# Fitting a nanobody to an SDR family oxidoreductase

How can a binder grip a surface where greasy helical side chains lie beside a strand with backbone hydrogen bonds to offer? It must match both shape and polarity, since burying a polar group without a partner is costly. The target is an SDR family oxidoreductase from Alphaproteobacteria, possibly just one domain of it, and the binder is a nanobody. All structures and binding effects here are computed predictions, and experiments might disagree.

Target sequence: MPPCAALRASAYGVSKAALIQLTRNLAVEWGPSGIRVNSIAPGLIKTEFARELWEDPEWLEKIENRTPLRRIGTPEDIAGVALFLASDASAYVTGQVIVADGGELIS

Starting nanobody: QVQLQESGGGLVQAGGSLRVSCAASGRPLSLYTTAWFRQAPGKEREFLAAMLTDAILAYGDSVRGRFTISRDYAKNSVDLQLDGLRPEDTAVYYCAAIGRGSGSIRPGDYDYWGQGTQVTVSS

Folding the sequences together gives this model.
Amino acid sequence: MPPCAALRASAYGVSKAALIQLTRNLAVEWGPSGIRVNSIAPGLIKTEFARELWEDPEWLEKIENRTPLRRIGTPEDIAGVALFLASDASAYVTGQVIVADGGELIS
Amino acid sequence: QVQLQESGGGLVQAGGSLRVSCAASGRPLSLYTTAWFRQAPGKEREFLAAMLTDAILAYGDSVRGRFTISRDYAKNSVDLQLDGLRPEDTAVYYCAAIGRGSGSIRPGDYDYWGQGTQVTVSS
């Protein structure tokens, strides 16, 4: 495996780790001021910009088969998580990255 | 240089809703941390919510789940939905921005500010 390919895989993982750590750091720093800090990590979302991908039936079938919820996500799925994080229902939630990917990451 | 313009303020009855918008010209707001503050007469500017790095959402607890921050890429704006408004929410609402990779709850740390939009909530 060439070193560049391994670094690219590690950079993707580091980028996610950096988001997690930054979210945690800000939550700790701003919590005493009454400010909650959270992030959303969406999976694959059906958008107009990704139309060429999700219109490919072979690609879509592979994604759906490996996603526990058996579907690609929508903007509405992500908006619901954002609403939860803005609301009193999450009043004790801070420093968290909410993965909204239909379970794909753990499958 | 980014220039910010707030809109959407006005007079509303208690219990009502407004959407205030922070539109930018010159640069895409996705290059910035964008925050909403408000200032009631005789008071200091109060942090309400911020969108950092497009993925991180920060909310103050003074508005207790009544305000929701969001981005509109088509309008190059960061909006704040104000629900369940009360007379105590009467204030000038300000949008502020600072380069992406920075962020603060303190007004003095922000480089760019809009002129503000007045929200008045009658009882």
């Amino acid at each position: 495996m060439p070193p560049c390919a391994a670094l690219r895989a590690s950079a993707y993982g580091v980028s996610k780790a950096a988001l997690i750590q930054l979210t945690r750091n800000l939550a700790v720093e701003w919590g005493p001021s009454g400010i909650r800090v959270n992030s959303i990590a969406p999976g694959l979302i059906k958008t107009e910009f990704a139309r060429e991908l999700w219109e490919d039936p072979e690609w879509l079938e592979k994604i759906e088969n490996r996603t526990p919820l058996r579907r690609i996500g929508t903007p509405e799925d992500i908006a619901g998580v954002a609403l939860f994080l803005a609301s009193d229902a999450s009043a004790y939630v801070t420093g968290q990255v909410i993965v909204a990917d239909g379970g794909e990451l753990i499958s | 240089q980014v220039q910010l313009q707030e809109s959407g303020g006005g007079l509303v009855q208690a219990g009502g809703s407004l959407r205030v918008s922070c539109a930018a010209s010159g640069r895409p707001l996705s290059l910035y941390t964008t925050a909403w503050f408000r200032q009631a007469p005789g008071k200091e500017r109060e942090f309400l919510a911020a969108m950092l790095t497009d993925a991180i959402l920060a909310y103050g607890d003074s508005v207790r789940g009544r305000f929701t921050i969001s981005r509109d890429y088509a309008k190059n704006s960061v909006d704040l939905q104000l629900d369940g408004l009360r007379p105590e929410d009467t204030a000038v609402y300000y949008c502020a921005a600072i380069g992406r990779g920075s962020g603060s709850i303190r007004p003095g740390d922000y480089d760019y500010w809009g002129q503000g939009t007045q929200v008045t909530v009658s009882s």

Numbering is sequential along each chain, without antibody conventions. Each step mutates the parent sequence, meaning the best design so far.

## Step 1

Is the variant with Leu57→Thr and Ala58→Leu in CDR2, plus Ile105→Val in CDR3, worth pursuing?

Result: No, it is predicted to bind far worse. In the parent, Leu57 makes a backbone hydrogen bond with target Asn38, while Ala58 and Ile105 lie against target Trp30. The variant has no reliable pose, and the three mutations cannot be separated here.

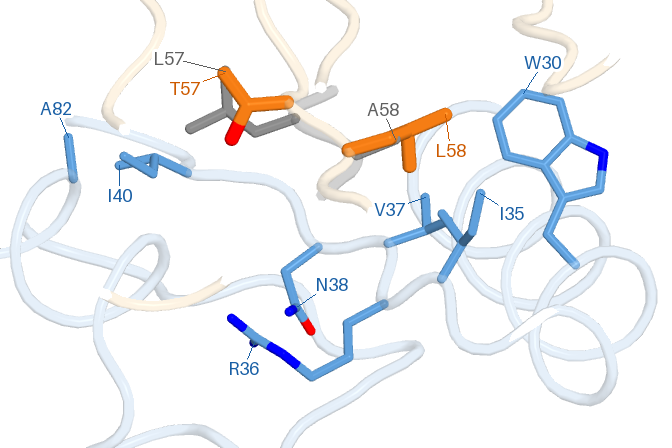
Leu57→Thr and Ala58→Leu overlaid on the parent pose near target Trp30 and Asn38, with old side chains gray, new ones orange and target residues blue. These views use one predicted model apiece and draw its polar contacts as dashes; the description keeps to bonds found in a majority of the models.

## Step 2

Does Tyr59→Phe in CDR2 improve binding, or is it a liability?

Result: It improves predicted binding and enters the parent sequence. Phe59 keeps the backbone hydrogen bond to target Arg36 and the packing on Ala86, and adds Leu85, although binder Thr68 loses Ala86. Removing the hydroxyl probably suits this nonpolar helical patch.

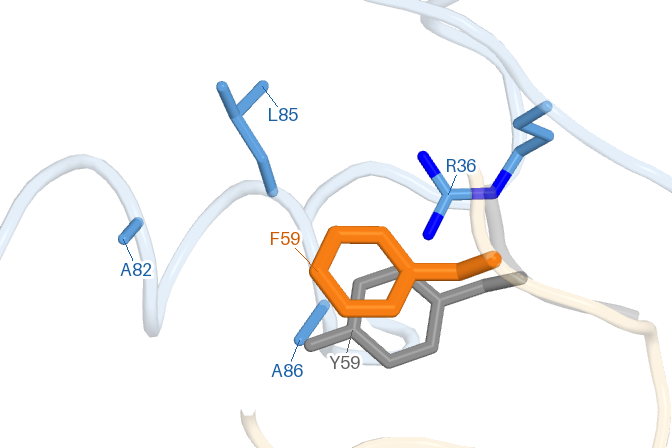
Tyr59→Phe beside target Arg36, Leu85 and Ala86.

## Step 3

What happens to binding with Leu57→Phe in CDR2?

Result: Predicted binding goes down. The backbone bond to target Asn38 survives, but the side chain trades target Ala82 for Ile40, and binder Asp61 loses its backbone bond to target Gly34. The new contact apparently fails to repay those losses.

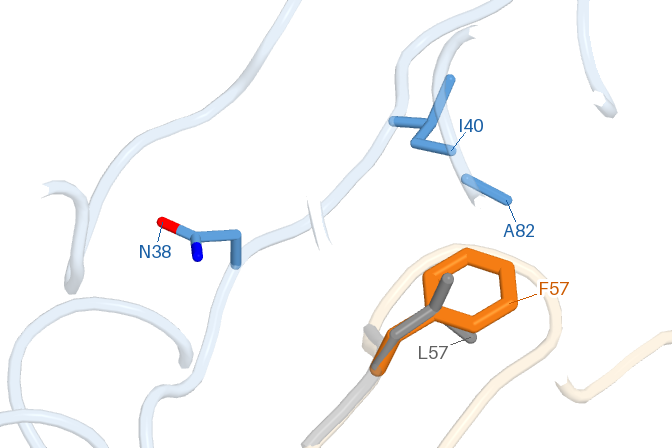
Leu57→Phe beside target Asn38, Ile40 and Ala82.

## Step 4

Does Leu57→Trp damage the interface?

Result: Yes, modelled binding suffers greatly. Leucine's contacts with target Asn38 and Ala82 give way to an uncertain placement of the whole binder. The double ring may be too large to sit beside the paired backbones.

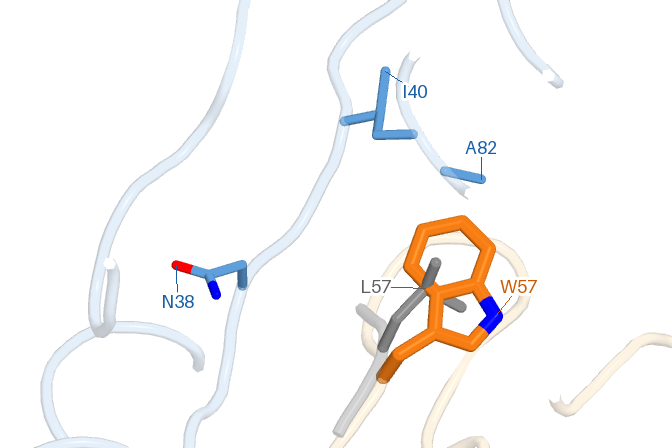
Leu57→Trp beside target Asn38, Ile40 and Ala82.

## Step 5

Does Phe59→His, together with Arg100→Met in CDR3, improve affinity?

Result: No, predicted affinity drops sharply, and no dependable pose emerges. Binder Arg100 has no steady target contact to lose, whereas Phe59 rests on target Leu85 and Ala86. Polar histidine on that patch is the likelier culprit, though it is not tested alone.

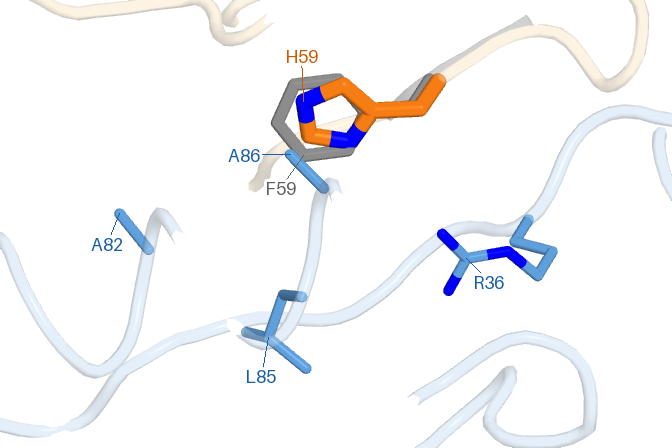
Phe59→His beside target Arg36, Leu85 and Ala86.

## Step 6

Does the Ala58→Leu variant lose affinity?

Result: Yes, the predicted loss is large, with no trustworthy pose. Alanine's methyl group sits against target Trp30, which seems to leave no room for leucine. This mutation alone could account for the outcome of step 1.

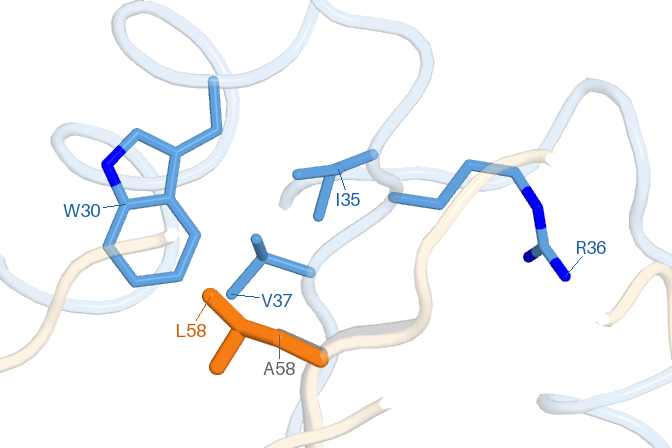
Ala58→Leu overlaid on the parent pose near target Trp30, Ile35 and Val37.

## Step 7

Is the CDR2 variant with Leu52→Thr and Thr53→Ser worth pursuing?

Result: No, it is expected to bind far worse. Binder Leu52 packs against target Leu26 and Trp30, and Thr53 grazes Leu19; neither replacement holds a steady contact. The bond from binder Asp61 to target Gly34 also goes. Threonine may be too polar for position 52, but serine could share the blame.

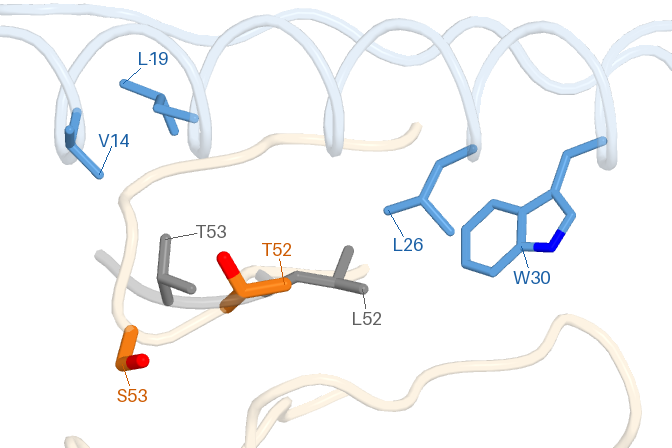
Leu52→Thr and Thr53→Ser near target Leu19, Leu26 and Trp30.

## Step 8

Do Leu52→Met and Ile56→Phe in CDR2 improve binding, or are they a liability?

Result: Together they are a severe predicted liability. In the parent, Leu52 meets target Leu26 and Trp30, and Ile56 meets Leu19, Leu22 and Ser39. The variant cannot be placed confidently. Both replacements are hydrophobic, which suggests a problem of shape at one or both positions.

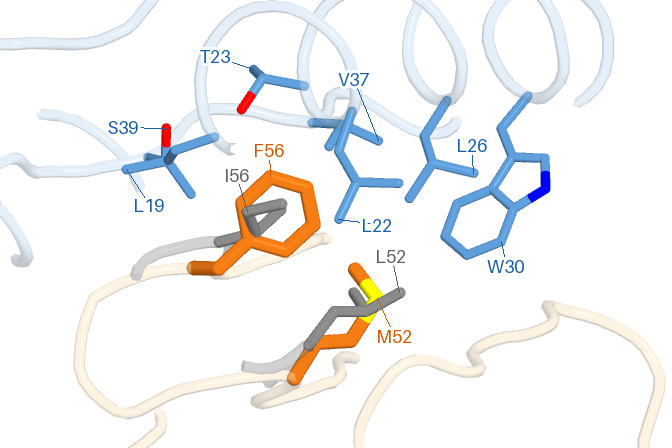
Ile56→Phe and Leu52→Met near target Leu19, Leu22, Leu26 and Trp30.

## Step 9

What happens to binding with Ala55→Ile in CDR2 and Ser104→Leu in CDR3?

Result: It goes down in the prediction. Ile55 keeps alanine's contact with target Leu19 and its backbone bond to Ile40, and now packs against Ile40 too. Leu104 presses on target Trp30, which serine only brushes. These added contacts do not explain the decline.

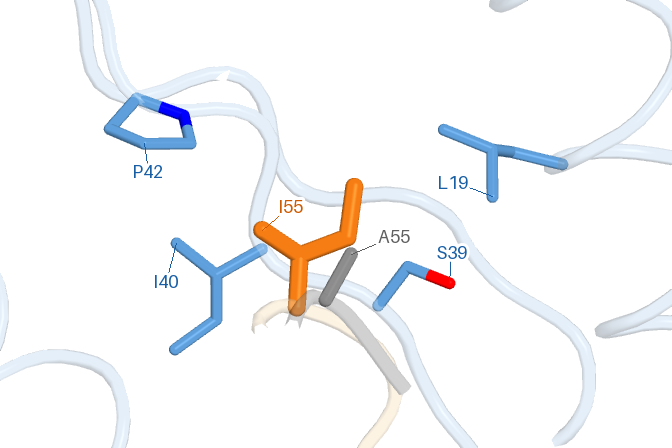
Ala55→Ile beside target Leu19, Ile40 and Pro42.

## Step 10

Does Ser104→Arg in CDR3 damage the interface?

Result: No, predicted binding holds about level, and the parent sequence stays. Arginine, like serine, only skims target Trp30, while binder Gly103 gains a backbone hydrogen bond to that residue. Position 104 is probably exposed enough to tolerate a long, charged side chain.

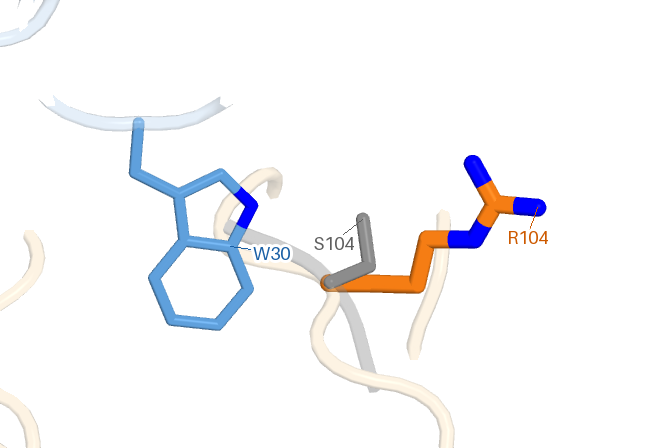
Ser104→Arg beside target Trp30.

## Step 11

Does Ala55→Phe, with Gly101→Ser and Ser104→Asp in CDR3, improve affinity?

Result: Yes, computed affinity improves, and all three join the parent sequence. The pose shifts. Phe55 keeps the backbone bond to target Ile40 and packs on Pro42 in place of Leu19. Framework Phe47 gains target Trp30, while binder Ile105 stops packing on Trp30 and Ile35.

Binder position 101 still has no steady contact, and Asp104 sits near target Glu29, a potentially repulsive pairing. The ring against proline is a plausible source of the gain, but no variant isolates it.

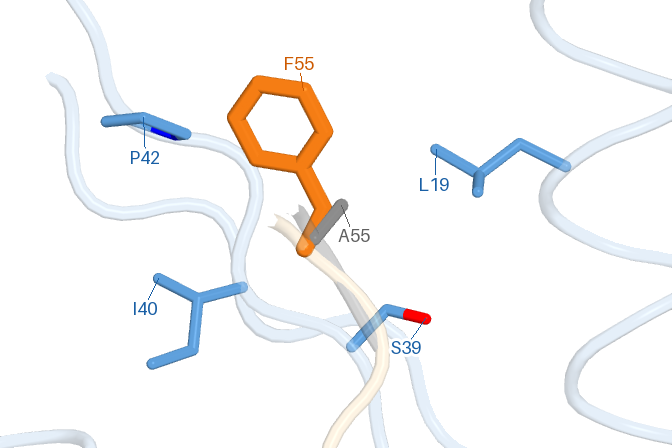
Ala55→Phe beside target Leu19, Ile40 and Pro42.

## Step 12

Does the CDR3 variant Ile105→Phe lose affinity?

Result: Yes, predicted affinity falls steeply. The parent's Ile105 hydrogen-bonds through its backbone to target Trp30, but the variant finds no convincing pose. A rigid ring may crowd the tryptophan and displace the loop.

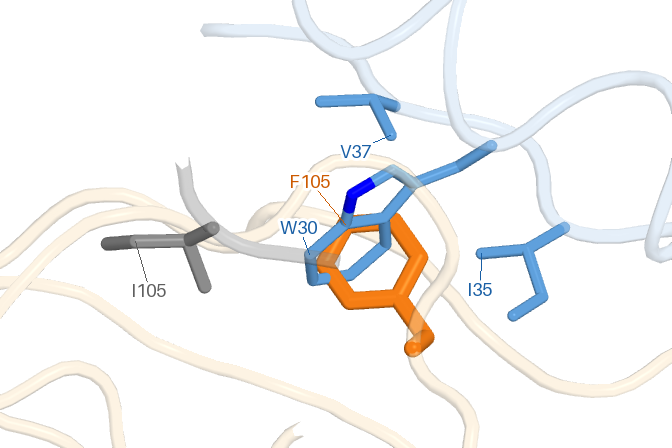
Ile105→Phe overlaid on the parent pose near target Trp30, Ile35 and Val37.

## Step 13

Is the Leu57→Tyr variant worth pursuing?

Result: Not for predicted binding, which is about unchanged, so the parent keeps leucine. Tyrosine retains the backbone bond to target Asn38 and the contact with Ala82, and adds Ile40. The pose shifts: binder Phe55 gains target Ala9, binder Ile105 regains Trp30 and Ile35, and binder Phe47 loses Trp30.

Keeping Ala82 may explain why this ring is tolerated when phenylalanine is not, although step 3 uses a different parent.

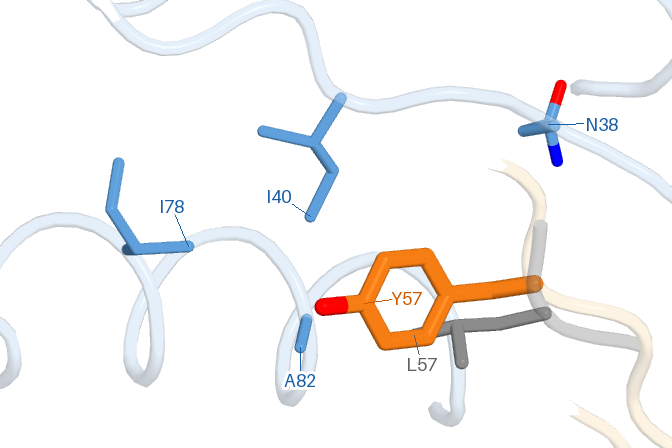
Leu57→Tyr beside target Asn38, Ile40 and Ala82.

## Step 14

Do Phe59→Trp and Asp104→Asn improve binding, or are they a liability?

Result: The pair is a major predicted liability, leaving the pose unresolved. Asparagine removes the like charge near target Glu29, which seems unlikely to hurt. Tryptophan may overfill phenylalanine's place on target Leu85 and Ala86, though neither mutation is tested separately.

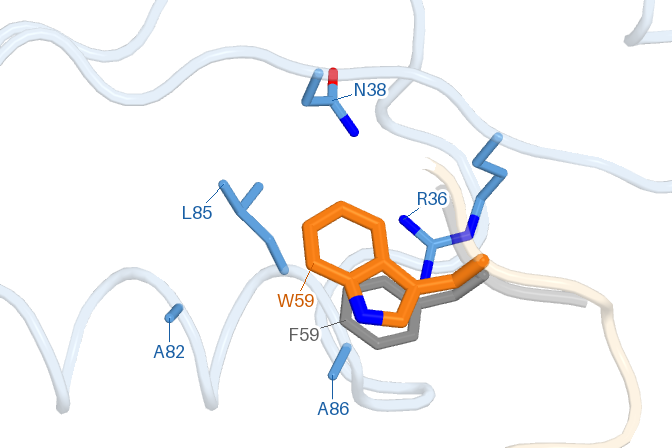
Phe59→Trp beside target Arg36, Leu85 and Ala86.

## Step 15

What happens to binding with Phe59→Tyr?

Result: Predicted binding falls a long way, and no credible pose remains. Only a hydroxyl is added to the ring that lies on target Leu85 and Ala86. This agrees with step 2 and suggests a preference for a wholly nonpolar ring, though the starting design does accommodate tyrosine.

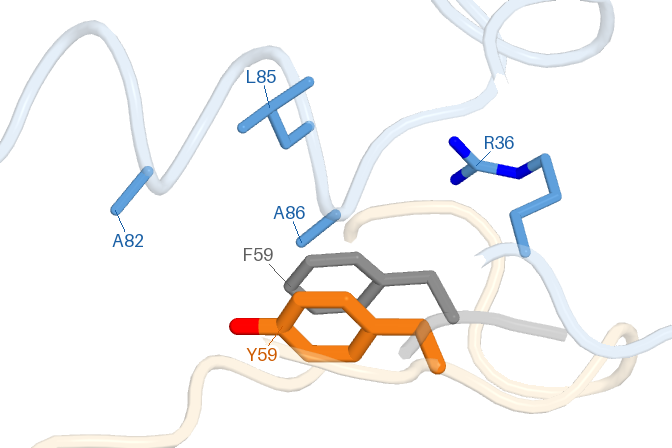
Phe59→Tyr beside target Arg36, Leu85 and Ala86.

## Step 16

Does combining Leu52→Val with Leu57→Tyr damage the interface?

Result: No, the pair benefits predicted binding, and both mutations are kept. Val52 preserves leucine's packing on target Leu26 and Trp30. Tyr57 holds target Asn38 and Ala82 while adding Ile40, and binder Ile105 packs on Trp30 again.

Tyrosine alone is neutral in step 13, so valine appears to make the difference, by itself or in concert with it. Valine resembles step 7's threonine in shape, hinting that this position needs nonpolar character more than length.

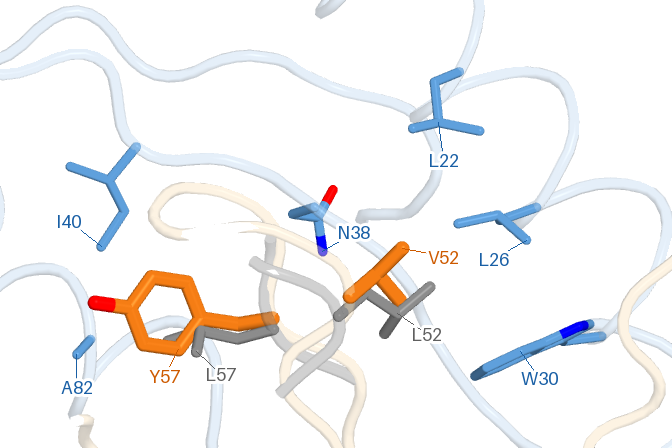
Leu57→Tyr and Leu52→Val near target Leu26, Trp30, Ile40 and Ala82.

## The best design

The step 16 variant is best overall, with a confidently modelled interface and far better predicted binding than the start. It carries Leu52→Val, Ala55→Phe, Leu57→Tyr, Tyr59→Phe, Gly101→Ser and Ser104→Asp.

Final nanobody: QVQLQESGGGLVQAGGSLRVSCAASGRPLSLYTTAWFRQAPGKEREFLAAMVTDFIYAFGDSVRGRFTISRDYAKNSVDLQLDGLRPEDTAVYYCAAIGRSSGDIRPGDYDYWGQGTQVTVSS

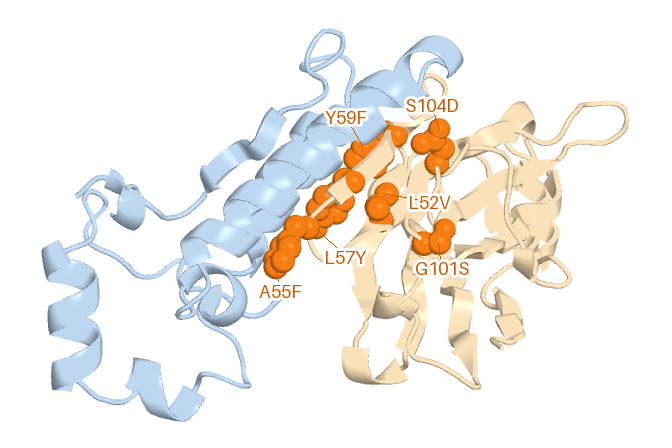
The final complex, with the target pale blue, the binder pale orange and side chains that differ from the start as orange spheres.

## What this target wants

The predictions favor a binder that pairs with the target's strand. The backbones of binder residues 55, 57, 59 and 61 bond to target Ile40, Asn38, Arg36 and Gly34, respectively. The framework adds a salt bridge from Arg64 to target Asp88 and a backbone bond from Gly65 to target Ala86.

Around this pairing, they favor closely fitted, mostly nonpolar side chains. Target Trp30 is surrounded by binder Phe47, Val52, Ala58, Ile105 and Pro107, with compact aliphatic residues preferred at 52, 58 and 105. Binder Ile56 covers target Leu19 and Leu22. Phenylalanine suits position 59, against target Leu85 and Ala86, and probably 55, where it finally reaches target Pro2, Leu7, Leu19 and Pro42. Position 57 accepts leucine or tyrosine, and 104 tolerates either charge.

The predictions argue against leucine at 58, phenylalanine at 105, phenylalanine or tryptophan at 57, and tyrosine at 59. Combined mutations also cast doubt on threonine or methionine at 52, phenylalanine at 56, and histidine or tryptophan at 59. Extra hydrophobic bulk appears useful only where there is room for it.